# Recognition of a HYR domain-containing protein by a helical minibinder

The target was a HYR domain-containing protein from unclassified Nitrosopumilales, possibly a single domain of it: MFPIGTTAVNCSVTDSYGNITEKSFLVTVEQEEFTVPTWVKNIAGYWCGEEIEDSAFIQAIQYLITTNVIVIPPTNSTSTEIQPIPSWIKNTACWWSSGTITDGDFIKGIEYLVKQGIIQV

The starting design was a minibinder of 89 residues: SKEEKEFLRLLRLNGRIIRELHDILKYDLTEANLRRVKRKHKITKKLVKKFEVSDPEVKRFLEWVVRKNQEYIDFVERKIEEVKAAANQ

Here is the predicted structure of the unmutated complex.
């Protein structure tokens, strides 16, 4: 088991002709509940580009929480009213879809929205 | 790609259904408005069923969305019936 954080791993692969290829890659170990599927990242990109409604993005997040792909600590909502989505979260989705921030950084933004009652589950 | 374009299309259709249901509840709670959304939902549901996608999780997600939108439609329909019942008292 790799430690939490980033570990460099060196691999050697021999092809069917006997050629040896060595390649190094980084393994980042984060808590497993923070791995977000690529198709969700694509939805964030569509939302960033204003190609889909806010509701479609929210449903994707609700699905991930409901199906335990993302685990959010139990929280009491501070509001029961429907609230507009803050513009900063769309900027965060843009940064996430482009690779500028990590899945973990994005998930922290989602956790905040759930705590504020902006995303209701 | 063709798959990505269809996925985007289905996201748009399902998202608009949610927005329209919210608007009906908030501004104009009538059977006529709900019937229009039901027609859009019926078409969208068929499109999701026919969608051939390489990632089965995407298909499961879209099917989940269709179910949640149906639940929302049913909720709005119950609210219309409550208004009608109150008007008869």

The target site was largely helical. Helix 1 of the binder lay against the target's Ile43, Tyr46 and Ser55 and the loop formed by Glu51, Ile52 and Glu53. Helix 3 covered the target's Trp39, Ala60, Gln62 and Tyr63, and both helices reached Ile43 and Gln59.

All structures here were modeled, so every effect on binding is a prediction rather than a measurement. Each mutant was made from, and compared with, the best design up to that point, called the parent sequence.

## Helix 3 and the surface around target Gln59

F61D put aspartate in place of the binder's Phe61, whose ring rested among the target's Trp39, Ile43, Gln59, Ala60 and Tyr63. The substitution was predicted to be severely damaging. No reliable bound arrangement emerged, probably because a short, charged side chain could not cover this largely nonpolar patch and would be costly to remove from water.

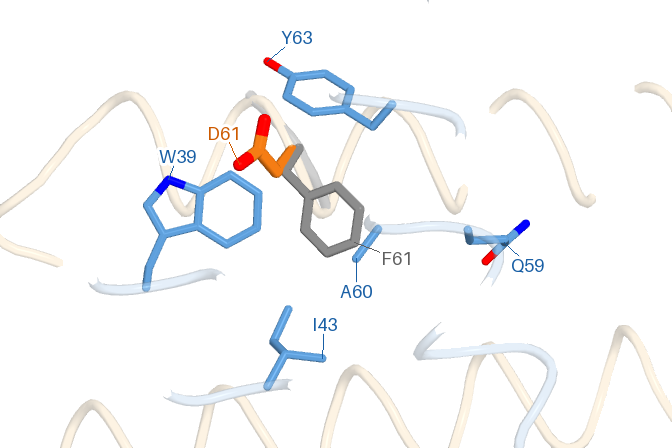
F61D is laid onto the parent's pose beside target Trp39, Ile43, Gln59, Ala60 and Tyr63, with the old side chain gray, the new one orange and target residues blue. Throughout, dashed lines are the polar contacts of just the one model drawn; the description keeps to bonds found in a majority of the models.

Further along the helix, N69S shortened the binder's Asn69, a hydrogen-bond partner of target Gln59. Predicted affinity was essentially unchanged, and the parent sequence was kept. Ser69 only grazed Gln59, which lost its packing against binder Ile18 but gained a hydrogen bond from binder Asn14. The new partner may have compensated for the old.

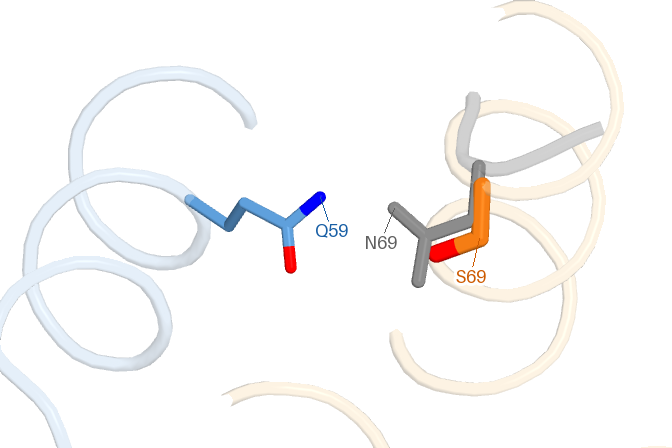
N69S is shown with target Gln59.

## The middle of helix 1

The binder's Leu11 nestled against the target's Ile43, Tyr46 and Ile52, and L11D exchanged it for an acid of similar branching. Predicted affinity decreased sharply. The binder could no longer be placed with confidence, which suggested that these hydrophobic neighbors offered a carboxylate little in return for its lost water.

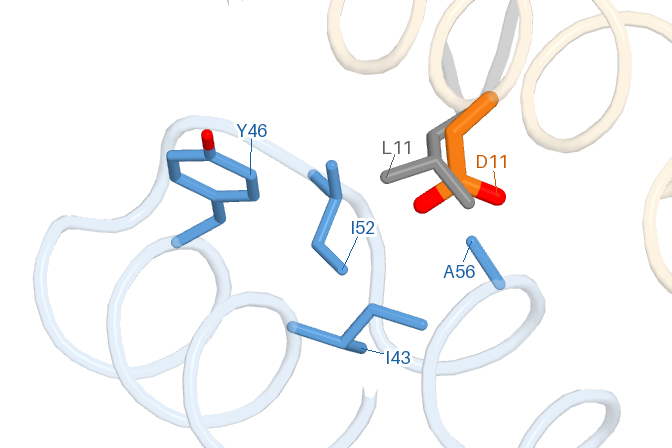
L11D appears among target Ile43, Tyr46, Ile52 and Ala56.

L11P substituted proline for the same leucine in the same cluster. This was predicted to impair binding greatly, and no dependable complex was obtained. Proline lacks the amide hydrogen needed for helical hydrogen bonding, so it probably distorted helix 1 as well as giving up leucine's reach.

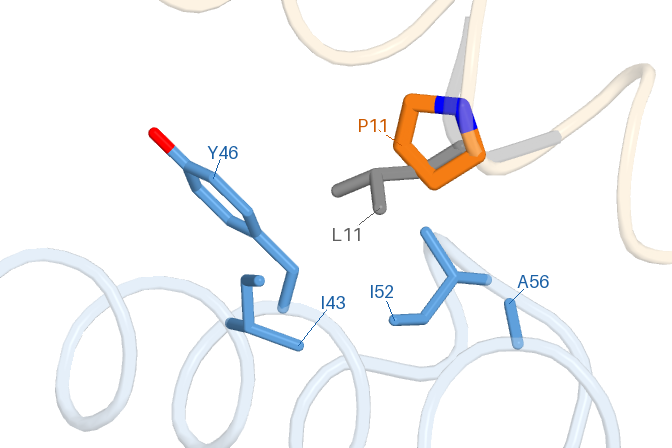
L11P is drawn with target Ile43, Tyr46, Ile52 and Ala56.

With L11Y, an aromatic ring took the leucine's place against target Ile43, Tyr46 and Ile52. A large decrease in predicted affinity followed, and the binder's position was again uncertain. Tyrosine is longer and more rigid than leucine and ends in a hydroxyl, so it may simply not have fitted. Leu11 stayed in the parent sequence.

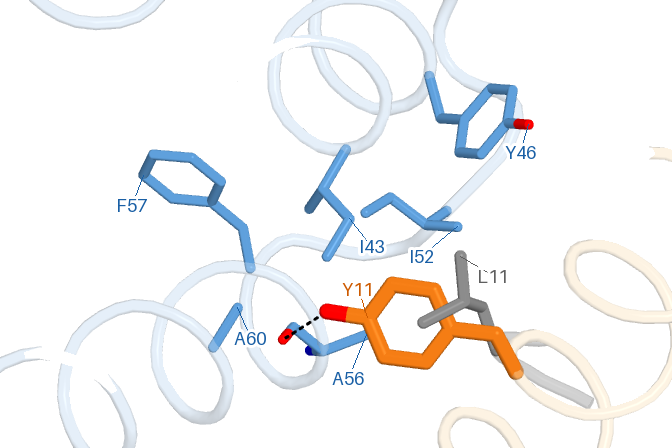
L11Y is seen with target Ile43, Tyr46, Ile52, Ala56, Phe57 and Ala60.

One turn away, G15T added a side chain to the binder's Gly15, whose backbone formed a hydrogen bond with target Ser55. The change was predicted to be highly damaging and was dropped. There was no trustworthy model of the complex to inspect, but glycine permits a very close approach, which threonine's branched side chain could plausibly have blocked.

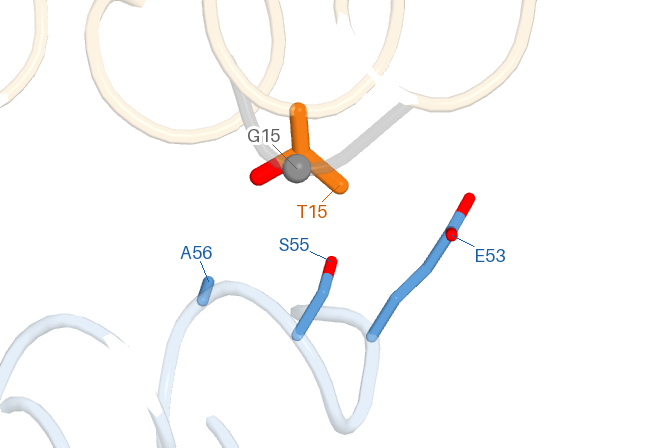
G15T is shown beside target Glu53, Ser55 and Ala56.

L11I replaced the binder's Leu11, still set against target Ile43, Tyr46 and Ile52, with its isomer. Predicted affinity decreased, though less than for the earlier mutants at this position, and leucine was retained. Ile11 kept the same partners, while binder Phe61 lost contact with target Gln59. Shape apparently mattered as well as hydrophobicity, since branching nearer the backbone may have altered how the helices sat.

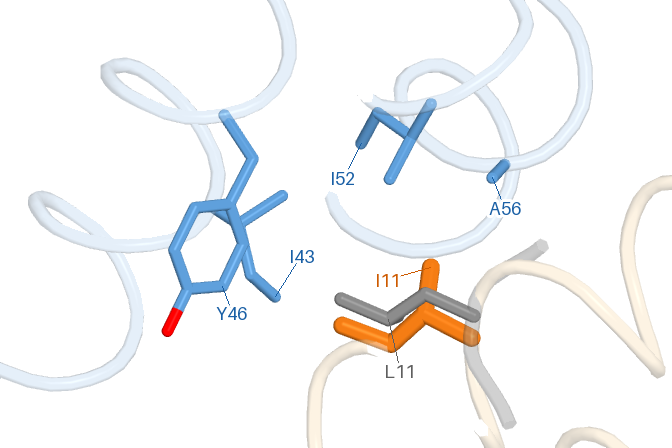
L11I is pictured with target Ile43, Tyr46, Ile52 and Ala56.

## The far end of helix 1

L25R introduced arginine at the binder's Leu25, which had no consistent contact with the target. It was predicted to improve binding, and the mutant became the parent sequence. Arg25 brushed Thr80 and Ile82 in a target loop. A long, flexible, polar side chain may have suited this margin better than leucine, although such light contacts explained the result only in part.

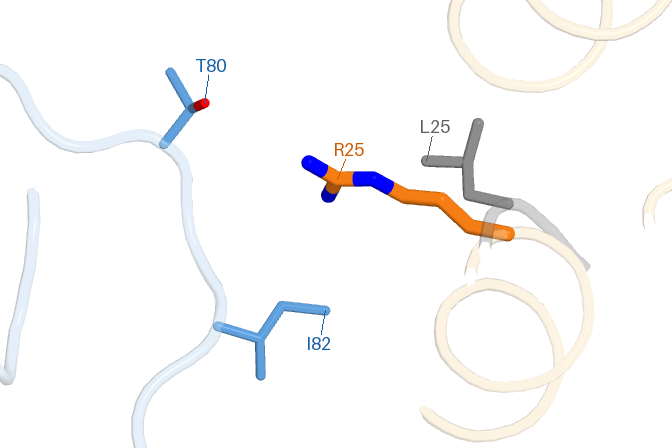
L25R is shown near target Thr80 and Ile82.

## Around target Trp39, Tyr46 and Tyr63

F61S put a small hydroxyl side chain where the binder's Phe61 had met target Trp39, Ile43, Gln59, Ala60 and Tyr63. Predicted affinity decreased steeply, and the mutant was set aside. Ser61 reached only Trp39 and Tyr63, while target Gln59 also lost its packing with binder Trp64 and its hydrogen bond with binder Asn69. The ring therefore seemed to support neighboring interactions as well as its own.

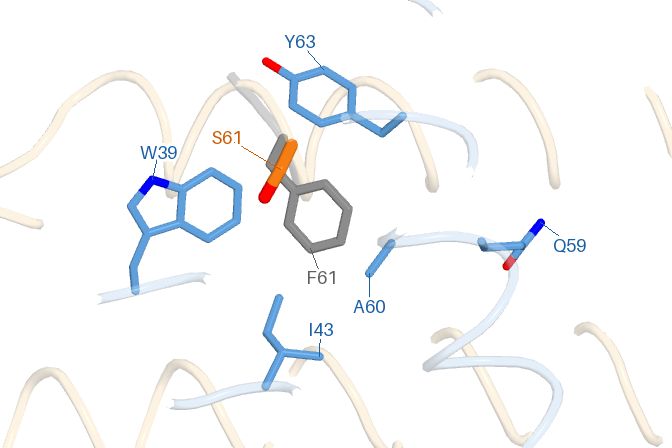
F61S appears with target Trp39, Ile43, Gln59, Ala60 and Tyr63.

The binder's Leu8 leaned on target Tyr46 and Glu51, and L8M made it an unbranched methionine. The substitution was predicted to be tolerated, with no clear gain, and was not adopted. Met8 kept both partners, perhaps because its flexible chain could mimic leucine. Binder Glu4 gained packing and a hydrogen bond with target Tyr46, and binder Arg12 reached target Ile52, without evident net benefit.

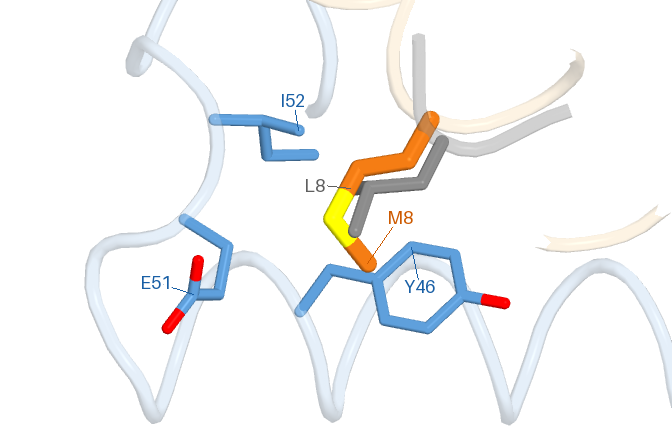
L8M is drawn beside target Tyr46, Glu51 and Ile52.

V58W greatly enlarged the binder's Val58, a neighbor of target Trp39. Its predicted effect on binding was neutral, so valine remained. Trp58 still touched Trp39, but binder Leu11 and Ile18 parted from target Ile52 and Ser55, respectively, and binder Glu57 lost its hydrogen bond to target Tyr63. Any benefit from the larger ring may have been offset by these losses.

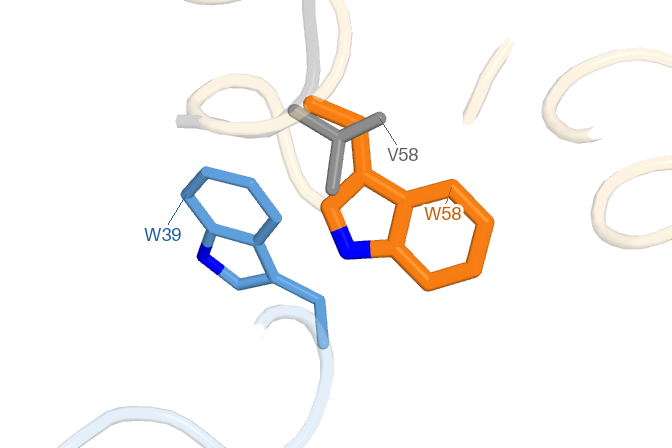
V58W is shown with target Trp39.

F61A cut the binder's Phe61 back to a methyl group, removing the ring that spanned target Trp39, Ile43, Gln59, Ala60 and Tyr63. This was predicted to impair binding, and phenylalanine was kept. Ala61 contacted only Trp39 and Tyr63, and binder Trp64 traded target Gln59 for Thr66. The penalty was smaller than with serine or aspartate, possibly because alanine is nonpolar and favors a helix.

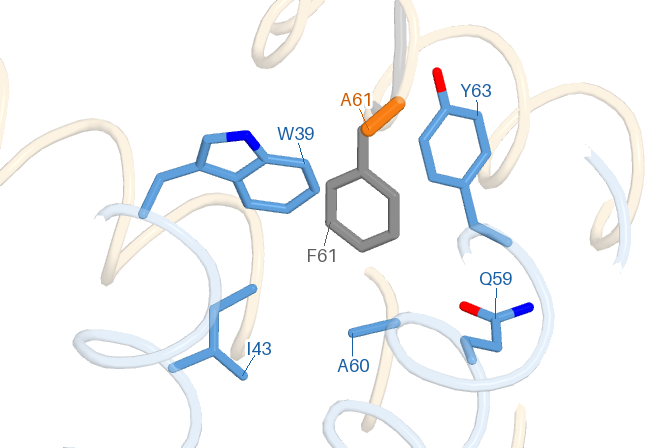
F61A is seen among target Trp39, Ile43, Gln59, Ala60 and Tyr63.

## Helix 3 away from the contact face

R67K exchanged one positive side chain for another at the binder's Arg67, which made no lasting contact with the target. Predicted affinity stayed about the same, and the parent sequence stood. Lys67 found no stable partner on the target either, consistent with a conservative change outside the interface.

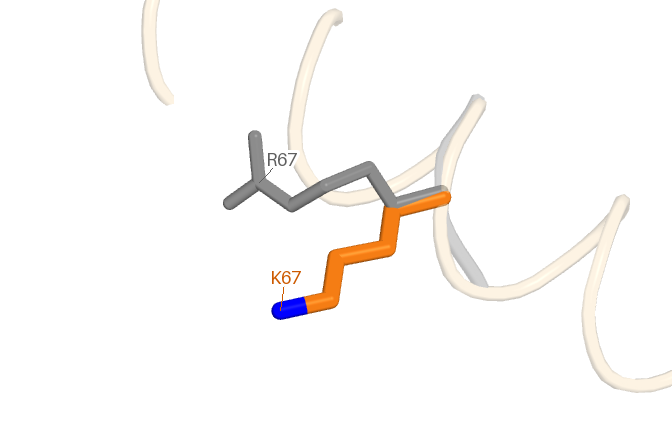
R67K is shown with no target residue close enough to be drawn.

## Along the contact faces of both helices

F7W widened the ring of the binder's Phe7, which lay on target Ile43. The substitution was predicted to be damaging and was not carried forward. Trp7 touched target Trp39 and Tyr46 in addition to Ile43, but binder Trp64 drew away from target Gln59. The bulky indole may have gained its local contacts at the expense of the overall fit.

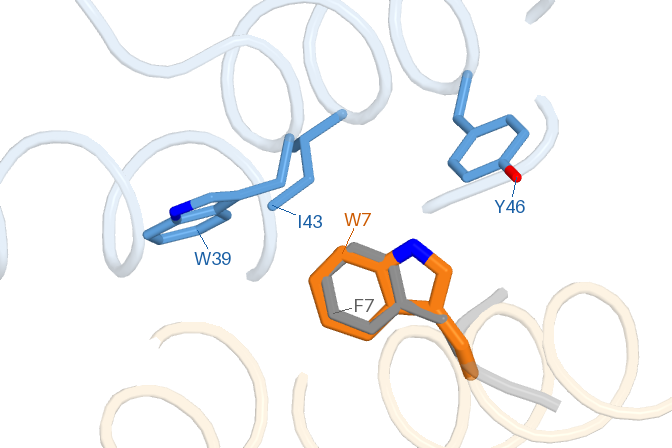
F7W is pictured with target Trp39, Ile43 and Tyr46.

G15S placed serine at the binder's Gly15, the backbone partner of target Ser55. It was predicted to be tolerated without advantage, and glycine stayed. Ser15 lay against target Glu53 and formed hydrogen bonds with Ser55 and the backbone of Ala56, while binder Arg12 lost a salt bridge to target Glu51. Set beside the threonine mutant, this suggested room for a small side chain but not a branched one.

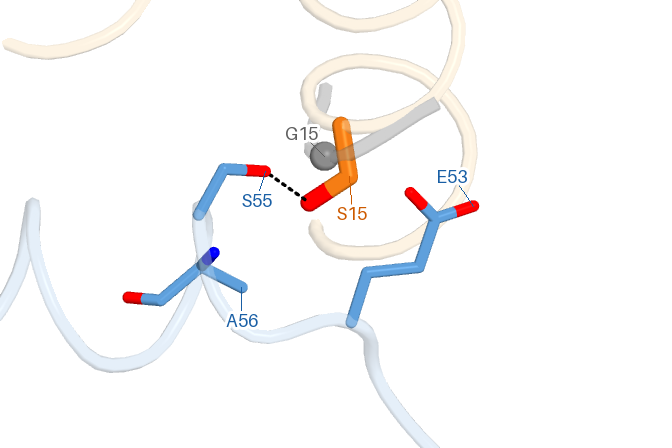
G15S appears beside target Glu53, Ser55 and Ala56.

In F61P, proline replaced the binder's phenylalanine facing target Trp39, Ile43, Gln59, Ala60 and Tyr63. Binding was predicted to be severely impaired, leaving the parent sequence unchanged. No convincing placement of the binder was found. Loss of the aromatic ring was probably compounded by disruption of helix 3.

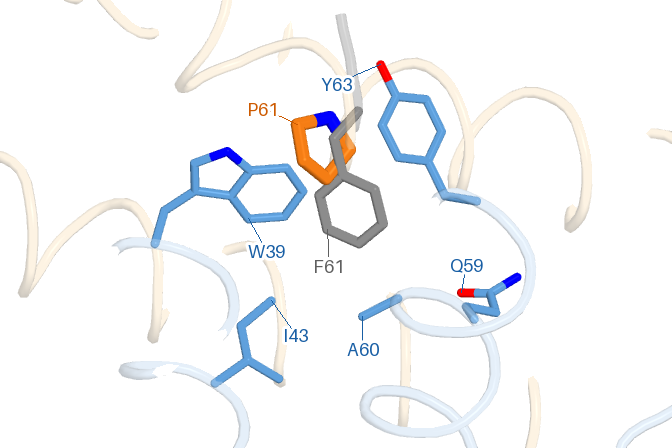
F61P is laid onto the parent's pose with target Trp39, Ile43, Gln59, Ala60 and Tyr63.

L8V shortened the binder's Leu8, which contacted target Tyr46 and Glu51. Predicted affinity increased, and Val8 joined Arg25 in the parent sequence. Valine touched only Tyr46, against which binder Phe7 and Glu4 now also packed, the latter adding a hydrogen bond. The salt bridge between binder Arg12 and target Glu51 was lost. A smaller side chain may have let the helix settle around Tyr46, though the Glu4 contacts alone were unlikely to be the cause, since L8M had gained them too.

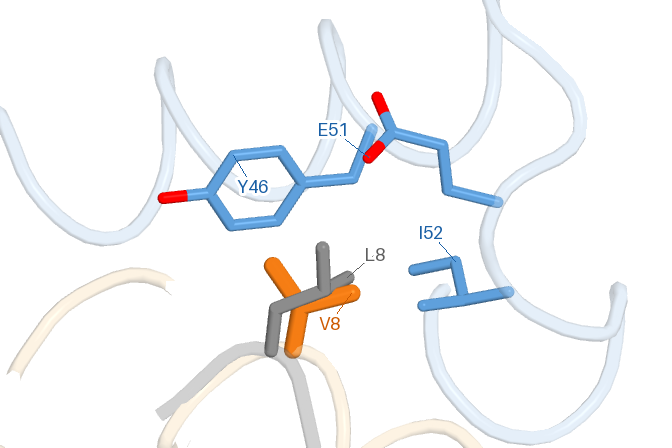
L8V is drawn with target Tyr46, Glu51 and Ile52.

V65A trimmed the binder's Val65, which sat against target Gln59. The substitution was predicted to be advantageous and was incorporated into the parent sequence. Ala65 still met Gln59, binder Arg25 now rested on target Ile82, and binder Phe61 lost contact with target Ile43. These changes gave no clear explanation, but alanine's greater preference for helices, or reduced crowding near Gln59, could have contributed.

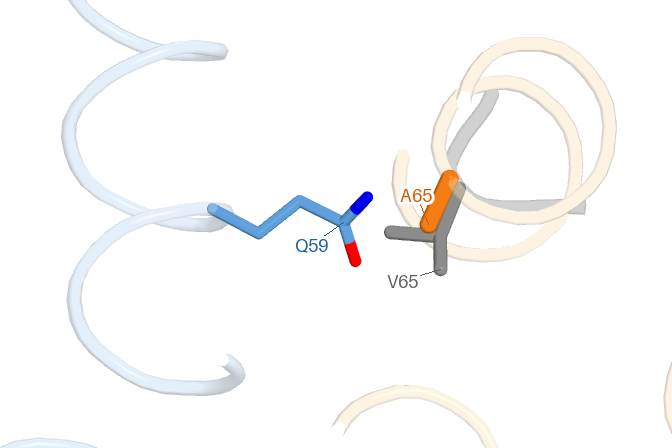
V65A is shown beside target Gln59.

## The interface as a whole

The best design carried L8V, L25R and V65A. It had a confidently modeled interface and was predicted to bind far better than the starting design.

Its sequence was: SKEEKEFVRLLRLNGRIIRELHDIRKYDLTEANLRRVKRKHKITKKLVKKFEVSDPEVKRFLEWAVRKNQEYIDFVERKIEEVKAAANQ

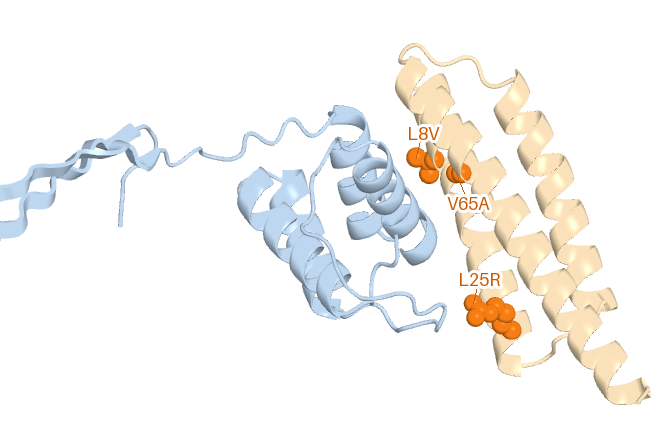
The whole final complex is shown with the target pale blue, the binder pale orange and the side chains changed by L8V, L25R and V65A as orange spheres.

The predictions favored a binder built around two hydrophobic anchors. Position 11 called for leucine against the target's Ile43, Tyr46 and Ile52, where even isoleucine fell short. Position 61 called for phenylalanine across the target's Trp39, Gln59, Ala60 and Tyr63, although no other large hydrophobic residue was tried there. In the final model, binder Trp64 extended this patch over target Gln59, Gln62 and Tyr63, and binder Arg19 formed a salt bridge with target Glu53, but neither was tested by substitution.

Around the anchors, the predictions leaned toward compact binder side chains: valine at position 8 against target Tyr46, glycine or serine at 15 beside target Ser55, and alanine at 65 against target Gln59. At the margin, arginine was preferred to leucine at position 25, and in the final model it packed against target Ile82 and formed a hydrogen bond with the backbone of Thr80. Binder positions 58, 67 and 69 each accepted the one alternative tried.

The changes to avoid were aspartate or proline at either anchor, a small residue at 61, tyrosine at 11, threonine at 15 and tryptophan at 7. For this target, predicted binding was best served by keeping the shape of the anchors and leaving their surroundings uncrowded.